User: A phenylalanine on a strand, flanked by helices bearing methionines and arginines, marks this site on 6,7-dimethyl-8-ribityllumazine synthase from Alphaproteobacteria.

The target sequence is: MTEERRVLIVEARFYQDIADELAKGAQRELEEAGLGHDRLAVPGVFEVPGAIRFAIRAMETHSATTNYAGLVALGTVIRGETDHYEHISREATRALMDIATQQSVALGFGILTCDTQDQAKARAAVDQGNKGAEAVRACLRMMEVKKDFRLAQR

The starting minibinder is: SFEDSVESYFRMMLNLARSGELTAEEAYEVAQNLYDTLMENGLSDEEAEEVRELYEEFLEKLR

Predicted complex (target, then binder):
Amino acid sequence: MTEERRVLIVEARFYQDIADELAKGAQRELEEAGLGHDRLAVPGVFEVPGAIRFAIRAMETHSATTNYAGLVALGTVIRGETDHYEHISREATRALMDIATQQSVALGFGILTCDTQDQAKARAAVDQGNKGAEAVRACLRMMEVKKDFRLAQR
Amino acid sequence: SFEDSVESYFRMMLNLARSGELTAEEAYEVAQNLYDTLMENGLSDEEAEEVRELYEEFLEKLR
């Protein structure tokens, strides 16, 4: 059987209802593209880059049971509720950018940073901002680039 | 630095568009996912201006 390309969703789930909407949008977009996925939950946004690095390392060492063709980072940071709001958002996004440019992985960005939970809910809602789907679309574009390079380098 | 990481990402998108691996529209879509994320991060006014300038330079260099 031909191996189906799969995406790993790494999600911070501290704000569970917002995390559910982010995942719903991401999953719908993956289903429409005909792709499978797995989900890896972490407590907060600070943990997301490290979890992605673990998944990459597992694939590089052939320890993983699944070779993911792309990764999607999801999470929410709320001003005044998340200690070190600006530091966590900035450093997580910086780490993810460095992973994308330095580790040859297809990565979509779906971390919300908002002043209130209502703002984050609006940006996550599949019938409003639908940030999860946006992150998946970016991931899918980079998955095709990665696939083309491997074929071109044969 | 943070700004170096941002510049590196947009440079990667531009290179992929110039090589033909992405259309200009596809490169725009991927870069905009990051740009929207960054502008939500609660950046200082100075950081936001630097990110905006890098993004605008990237857009100008796309066809």

How do they meet?

Model: Two binder helices lie across Phe109, Met97 and Met142, with charged residues around the rim. All structures and binding effects here are computed, not measured. Residues numbered up to 63 are the binder's, and higher numbers are the target's. Each round modifies the running best and is compared with it.

User: What comes of tyrosine 9 to histidine, glutamate 26 to isoleucine and valine 30 to threonine?

Model: Tyr9 packs against Ala100, Thr101 and Phe109, Glu26 pairs with Arg141, and Val30 touches Arg141 and Met142. The trio is predicted to impair binding severely, leaving no reliable pose. Weaker hydrophobic packing and a lost salt bridge could both contribute.

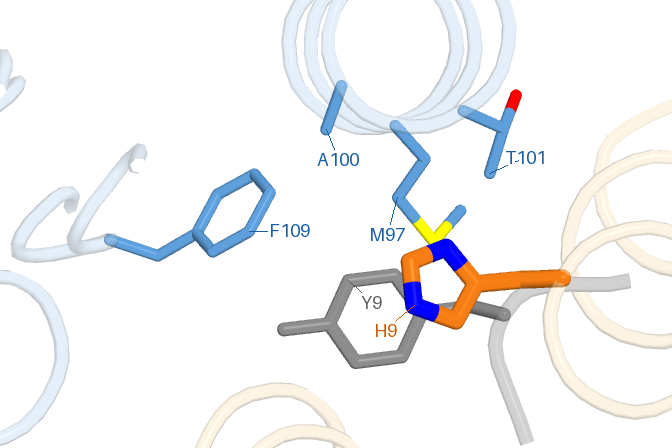
Tyrosine 9 to histidine beside Ala100, Thr101 and Phe109, with the old side chain gray, the new orange and target residues blue. Each close-up shows one of several predicted models, with close polar atoms joined by dashes; a bond that most other predictions lack is treated as absent in the text.

User: And serine 8 to glutamine with tyrosine 9 to phenylalanine?

Model: Ser8 only grazes Thr101, beside Tyr9's patch. The variant ranks lower, and its placement is uncertain. The tyrosine hydroxyl may matter, though Gln8 could also be responsible.

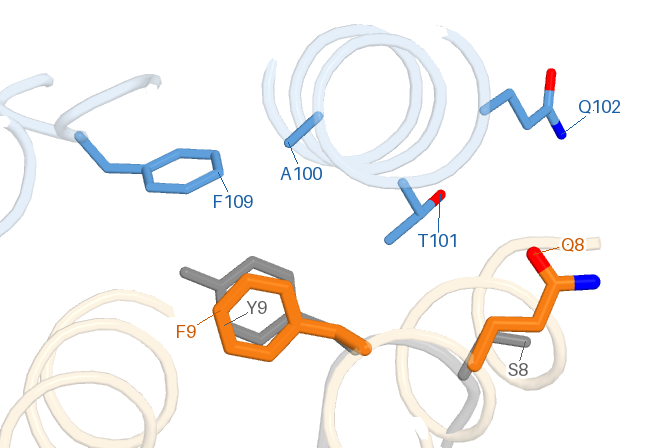
Serine 8 to glutamine and tyrosine 9 to phenylalanine, near Thr101 and Phe109.

User: What about glutamate 29 to arginine and leucine 34 to tyrosine?

Model: Glu29 pairs with Arg141, while Leu34 rests on Met97 and Phe109. The modelled interface deteriorates sharply, with no settled arrangement. Arg29 may repel Arg141, and tyrosine may fit the hydrophobic center poorly.

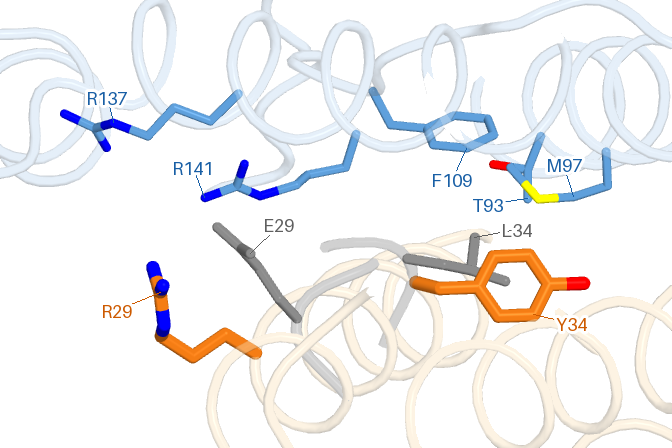
Glutamate 29 to arginine and leucine 34 to tyrosine, with Met97, Phe109 and Arg141.

User: Leucine 38 to phenylalanine, glutamate 40 to lysine and glutamate 47 to alanine?

Model: Leu38 contacts Thr93 and Met97, Glu40 brushes the region around Arg123, and Glu47 pairs with Arg90. This design is less likely to bind, by the model, and lacks a dependable pose. Removing acids near arginines plausibly hurts, as might the bulkier ring.

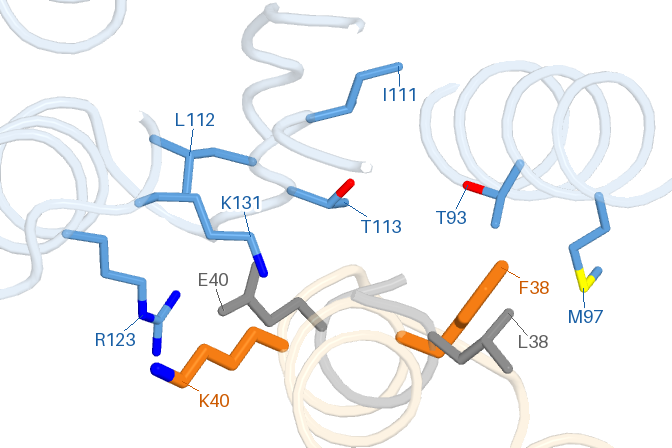
Leucine 38 to phenylalanine and glutamate 40 to lysine, overlaid on the earlier pose near Thr93, Met97 and Arg123.

User: How do asparagine 41 to threonine and glutamate 47 to aspartate fare?

Model: Asn41, in a loop, hydrogen-bonds to Thr93, Thr113 and the Ser89 backbone; Glu47 pairs with Arg90. The variant ranks about level, so the running best stays. Thr41 trades those hydrogen bonds for packing on Ser89 and Arg90, and Asp47 keeps the salt bridge, suggesting a tolerant edge.

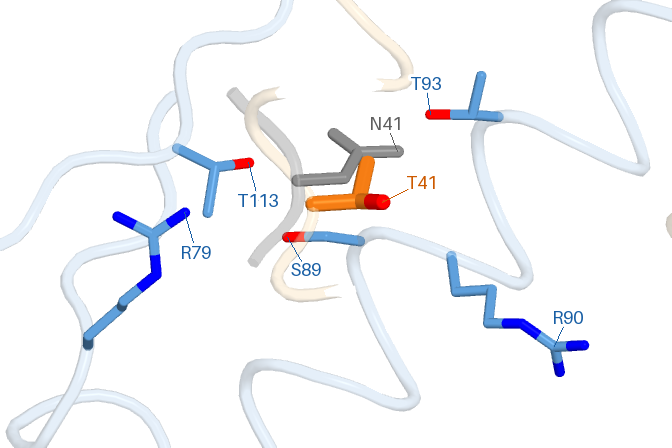
Asparagine 41 to threonine, beside Ser89, Arg90 and Thr93.

User: Valine 30 to leucine with asparagine 33 to threonine?

Model: Val30 lies against Arg141 and Met142. Asn33 packs by Ala138 and hydrogen-bonds to Glu134 and the Phe109 backbone. The pair scores below the running best, without a clear pose. Threonine may be too short for those bonds, or leucine too large.

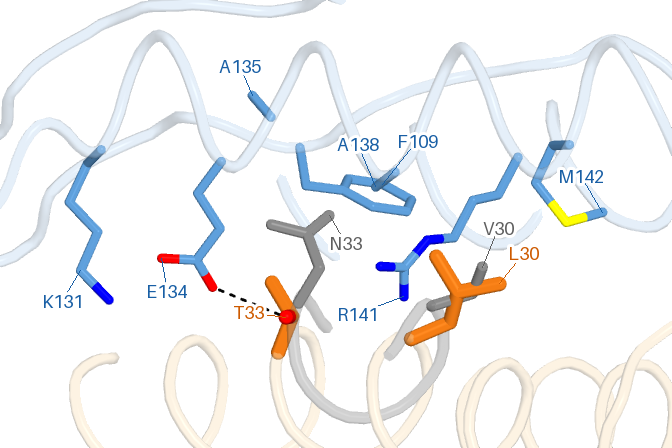
Valine 30 to leucine and asparagine 33 to threonine, near Phe109, Glu134 and Met142.

User: Suppose it is serine 8 to aspartate and asparagine 33 to leucine?

Model: Ser8 is marginal to the interface, whereas Asn33 reaches the target's strand. The change is predicted to impair binding, and the docking is unresolved. Leucine approximates asparagine's shape but its side chain cannot hydrogen-bond, a likely cost.

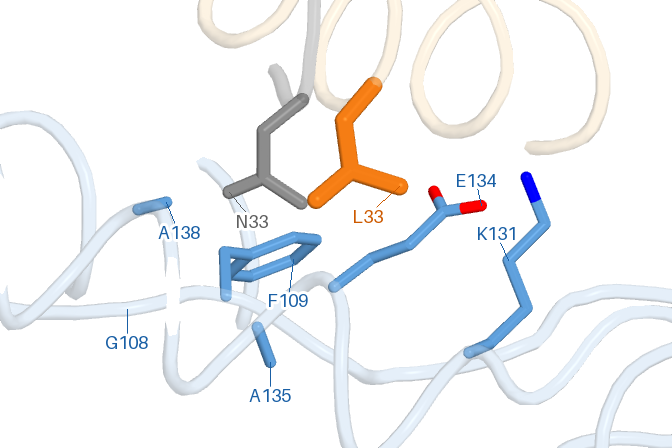
Asparagine 33 to leucine, facing Phe109, Glu134 and Ala138.

User: Glutamate 21 to lysine, glutamate 26 to isoleucine and tyrosine 28 to glutamate?

Model: Glu21 touches Phe149 near the like-charged Asp148, Glu26 pairs with Arg141, and Tyr28 has no lasting contact. The design ranks lower, with no trustworthy placement. Losing the Arg141 pairing may outweigh any relief near Asp148.

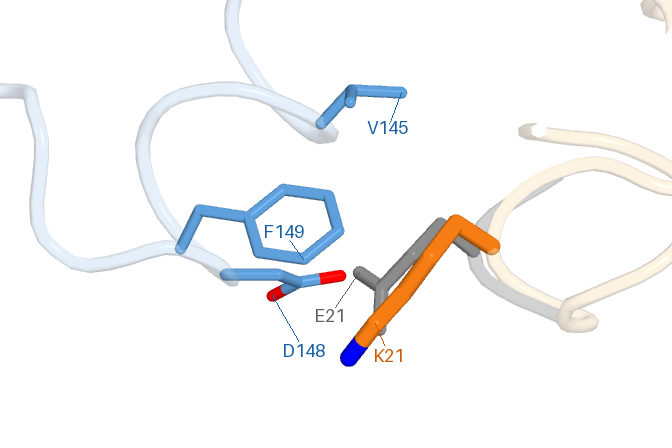
Glutamate 21 to lysine, near Val145, Asp148 and Phe149.

User: What of asparagine 33 to lysine with leucine 34 to tyrosine?

Model: Both original residues contact Phe109. The variant is much less likely to bind, by the model, and finds no definite pose. Longer side chains may disrupt the backbone hydrogen bond and neighboring packing together.

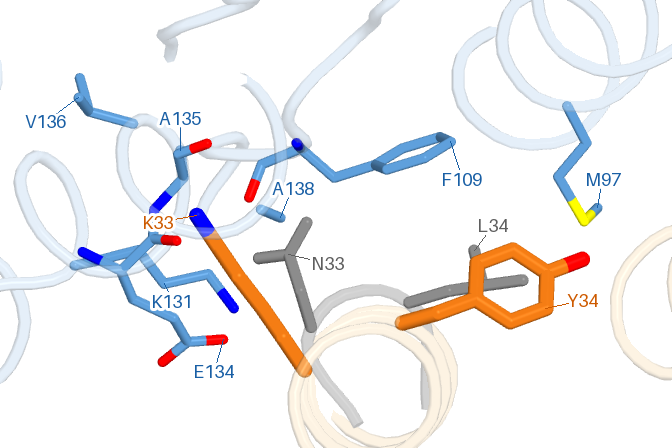
Asparagine 33 to lysine and leucine 34 to tyrosine, overlaid on the earlier pose by Met97, Phe109 and Glu134.

User: Methionine 13 to valine, glutamate 21 to lysine and aspartate 45 to glutamate?

Model: Met13 packs on Met142, Glu21 sits near Asp148, and Asp45 makes no sustained contact. The modelled interface improves greatly, and this becomes the running best. Lys21 packs on Val145, while Val13 and Glu45 stay clear of the target. Relieved repulsion is a plausible reason, but Lys21 also appeared in a lower-ranked variant and is never tested alone.

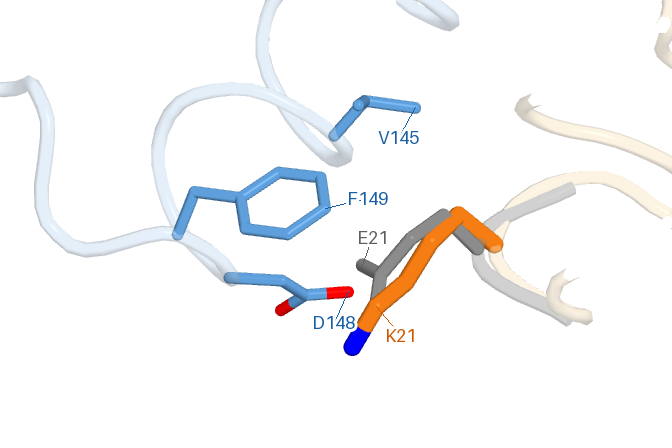
Glutamate 21 to lysine, with Val145, Asp148 and Phe149.

User: Serine 5 to aspartate, tyrosine 9 to leucine and leucine 43 to methionine?

Model: Ser5 touches Met97 and hydrogen-bonds to Asp98, Tyr9 reaches Phe109, and Leu43 contacts Arg90. The result scores far below the running best, its pose undetermined. Asp5 may repel Asp98, and leucine cannot reproduce the ring's packing.

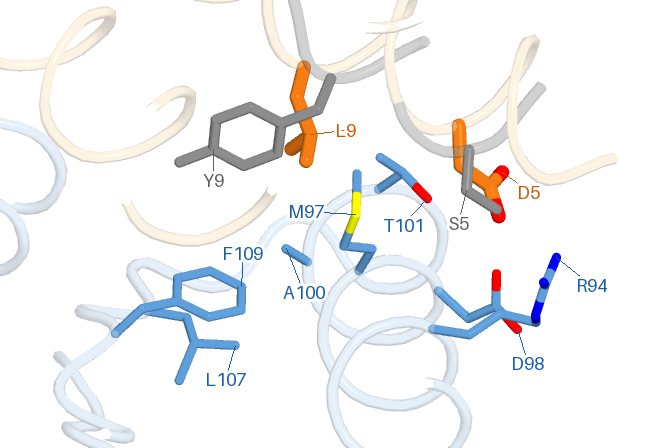
Serine 5 to aspartate and tyrosine 9 to leucine, near Asp98, Thr101 and Phe109.

User: And serine 5 to lysine, glutamine 32 to arginine and leucine 34 to glycine?

Model: Ser5 bonds to Asp98, Gln32 skims Glu134, and Leu34 covers Met97 and Phe109. These are predicted to impair binding heavily, and no convincing complex emerges. Glycine probably leaves a cavity and loosens the helix, though Lys5 may contribute.

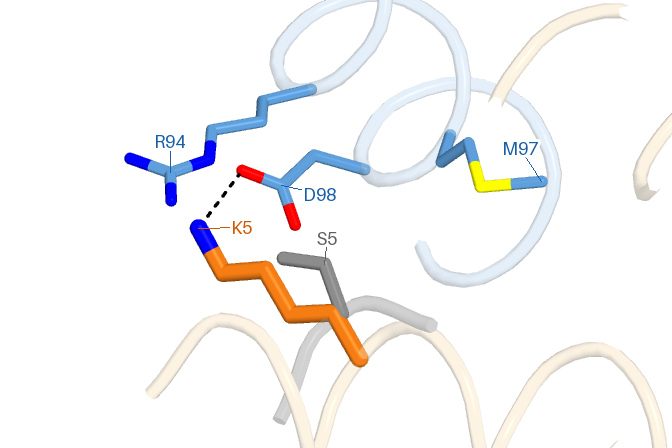
Serine 5 to lysine, beside Arg94, Met97 and Asp98.

User: Serine 5 to methionine with threonine 37 to tyrosine?

Model: Ser5 sits by Met97 and Asp98; Thr37 touches Phe109 and hydrogen-bonds to Lys131. The pair ranks much lower. Met5 loses the Asp98 hydrogen bond, and Tyr37 bonds to Thr93 instead of Lys131. Phe2 and Val6 leave Met97, suggesting that the added bulk shifts the first helix.

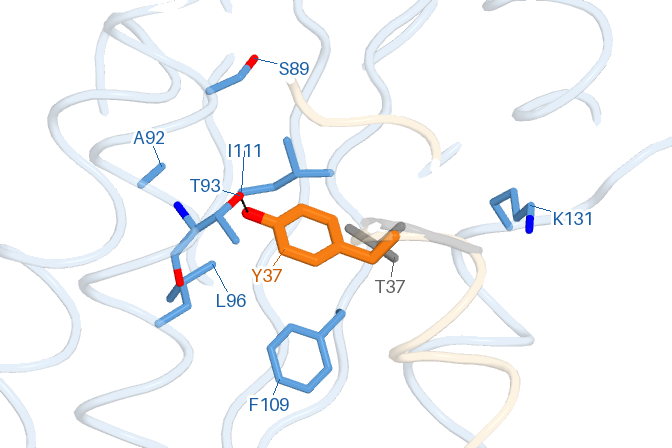
Threonine 37 to tyrosine, among Thr93, Phe109, Ile111 and Lys131.

User: Methionine 12 to glutamine and leucine 34 to glutamine?

Model: Met12 now packs on Thr101 and Met142, and Leu34 on Met97 and Phe109. The modelled interface deteriorates greatly, with no assured pose. Polar amides probably suit these greasy surfaces poorly.

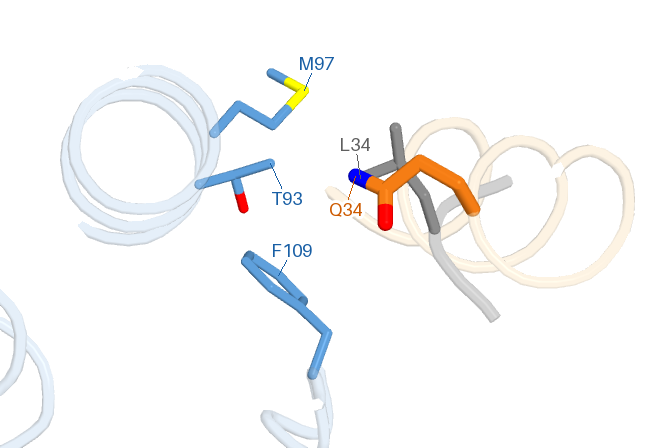
Leucine 34 to glutamine, near Met97 and Phe109.

User: How about methionine 12 to threonine, glutamate 40 to aspartate and asparagine 41 to serine?

Model: Met12 spans Thr101 and Met142, Glu40 now pairs with Arg123, and Asn41 bonds to Thr93. This scores below the running best. Asp40 keeps the salt bridge, but Thr12 hardly reaches Thr101 and Ser41 loses the Thr93 bond. Shorter side chains seem to give up useful contact.

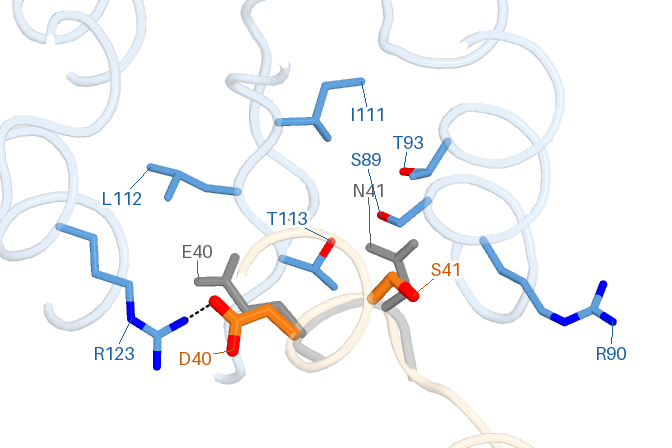
Glutamate 40 to aspartate and asparagine 41 to serine, near Ser89, Thr93 and Arg123.

User: Leucine 16 to phenylalanine and aspartate 36 to serine?

Model: Leu16 packs on Met142 and Val145, while Asp36 lies near the like-charged Glu134. The pair is predicted to improve binding and becomes the running best. Phe16 keeps the same partners, and Ser36 hydrogen-bonds to Lys131 and Glu134. Exchanging repulsion for hydrogen bonds may explain the gain.

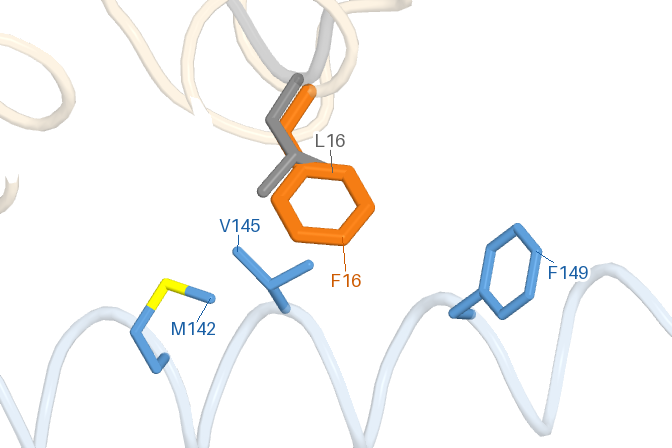
Leucine 16 to phenylalanine, by Met142, Val145 and Phe149.

User: Then serine 5 to lysine with serine 36 to aspartate?

Model: Ser5 bonds to Asp98, and Ser36 to Lys131 and Glu134. The design is far less likely to bind, by the model. Lys5 forms a salt bridge with Asp98, but Tyr9 loses Ala100 and Phe109, and Asp36 again faces Glu134. Disturbed packing and renewed repulsion probably outweigh the new pairing.

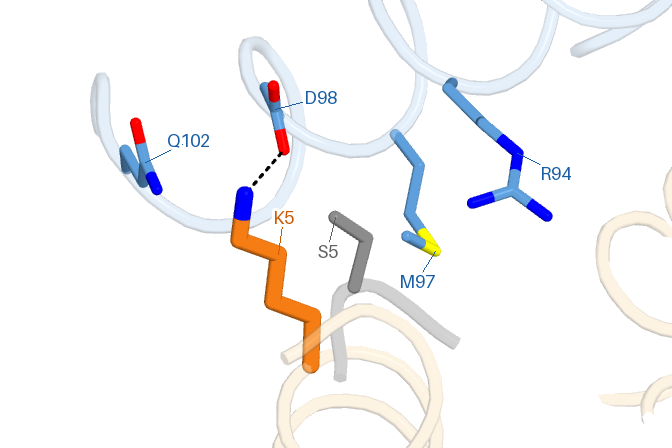
Serine 5 to lysine, with Met97 and Asp98.

User: Phenylalanine 2 to glutamine and glutamate 26 to arginine?

Model: Phe2 lies on Arg90, Arg94 and Met97; Glu26 pairs with Arg141. The variant ranks far lower. Gln2 scarcely touches those partners, and Arg26 puts positive charge against Arg141, so either substitution could be costly.

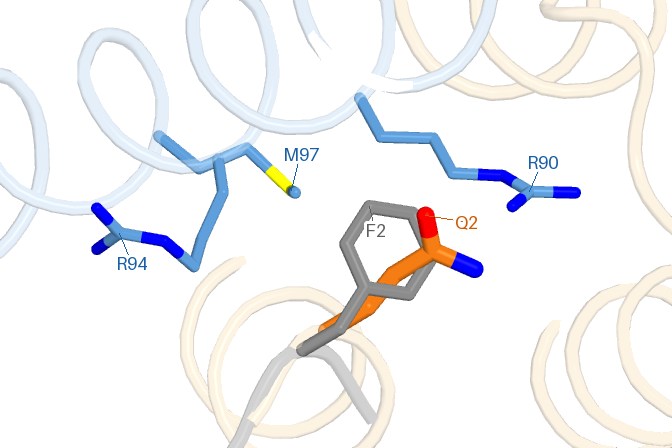
Phenylalanine 2 to glutamine, near Arg90, Arg94 and Met97.

User: Phenylalanine 16 to leucine with glutamate 40 to tyrosine?

Model: Phe16 contacts Met142 and Val145, and Glu40 pairs with Arg123. Predicted binding is essentially unchanged, so the running best stands. Leu16 keeps both partners, while Tyr40 packs on Thr113 and Arg123 and hydrogen-bonds to both. This hints that Ser36 drove the earlier gain, unless Tyr40 offsets a loss.

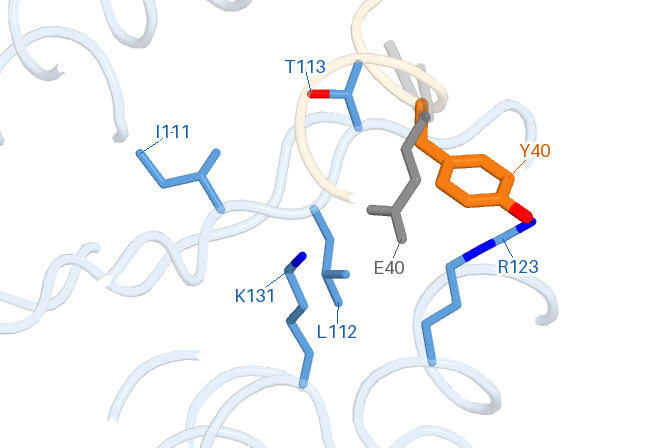
Glutamate 40 to tyrosine, beside Thr113 and Arg123.

User: Which design comes out best overall?

Model: The one carrying Val13, Phe16, Lys21, Ser36 and Glu45, which ranks far above the start and has a confidently modelled interface.

Its sequence is: SFEDSVESYFRMVLNFARSGKLTAEEAYEVAQNLYSTLMENGLSEEEAEEVRELYEEFLEKLR

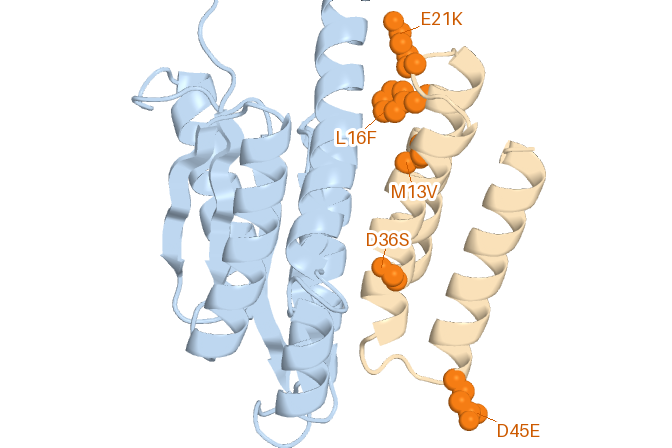
The final complex, with the target pale blue, the binder pale orange and side chains differing from the start as orange spheres.

User: What does this target want from a binder?

Model: Since substitutions came in groups, individual roles are inferred. The predictions favor a fitted hydrophobic center: Leu34 on Met97 and Phe109, Tyr9 across Ala100, Thr101 and Phe109, and Phe2, Met12 and Val30 alongside. Asn33 supplies a hydrogen bond to the strand's backbone, and small polar residues suit positions 5, 36 and 37.

At the rim, they favor acids at 26 and 29 facing Arg141 and at 47 facing Arg90, with lysine at 21 near Asp148. Position 16 appears to accept leucine or phenylalanine, and 40 and 41 allow some variation. They argue against polar groups or cavities at 34, extra bulk at 5 or 37, positive charge facing Arg141, and acids beside Glu134 or Asp148.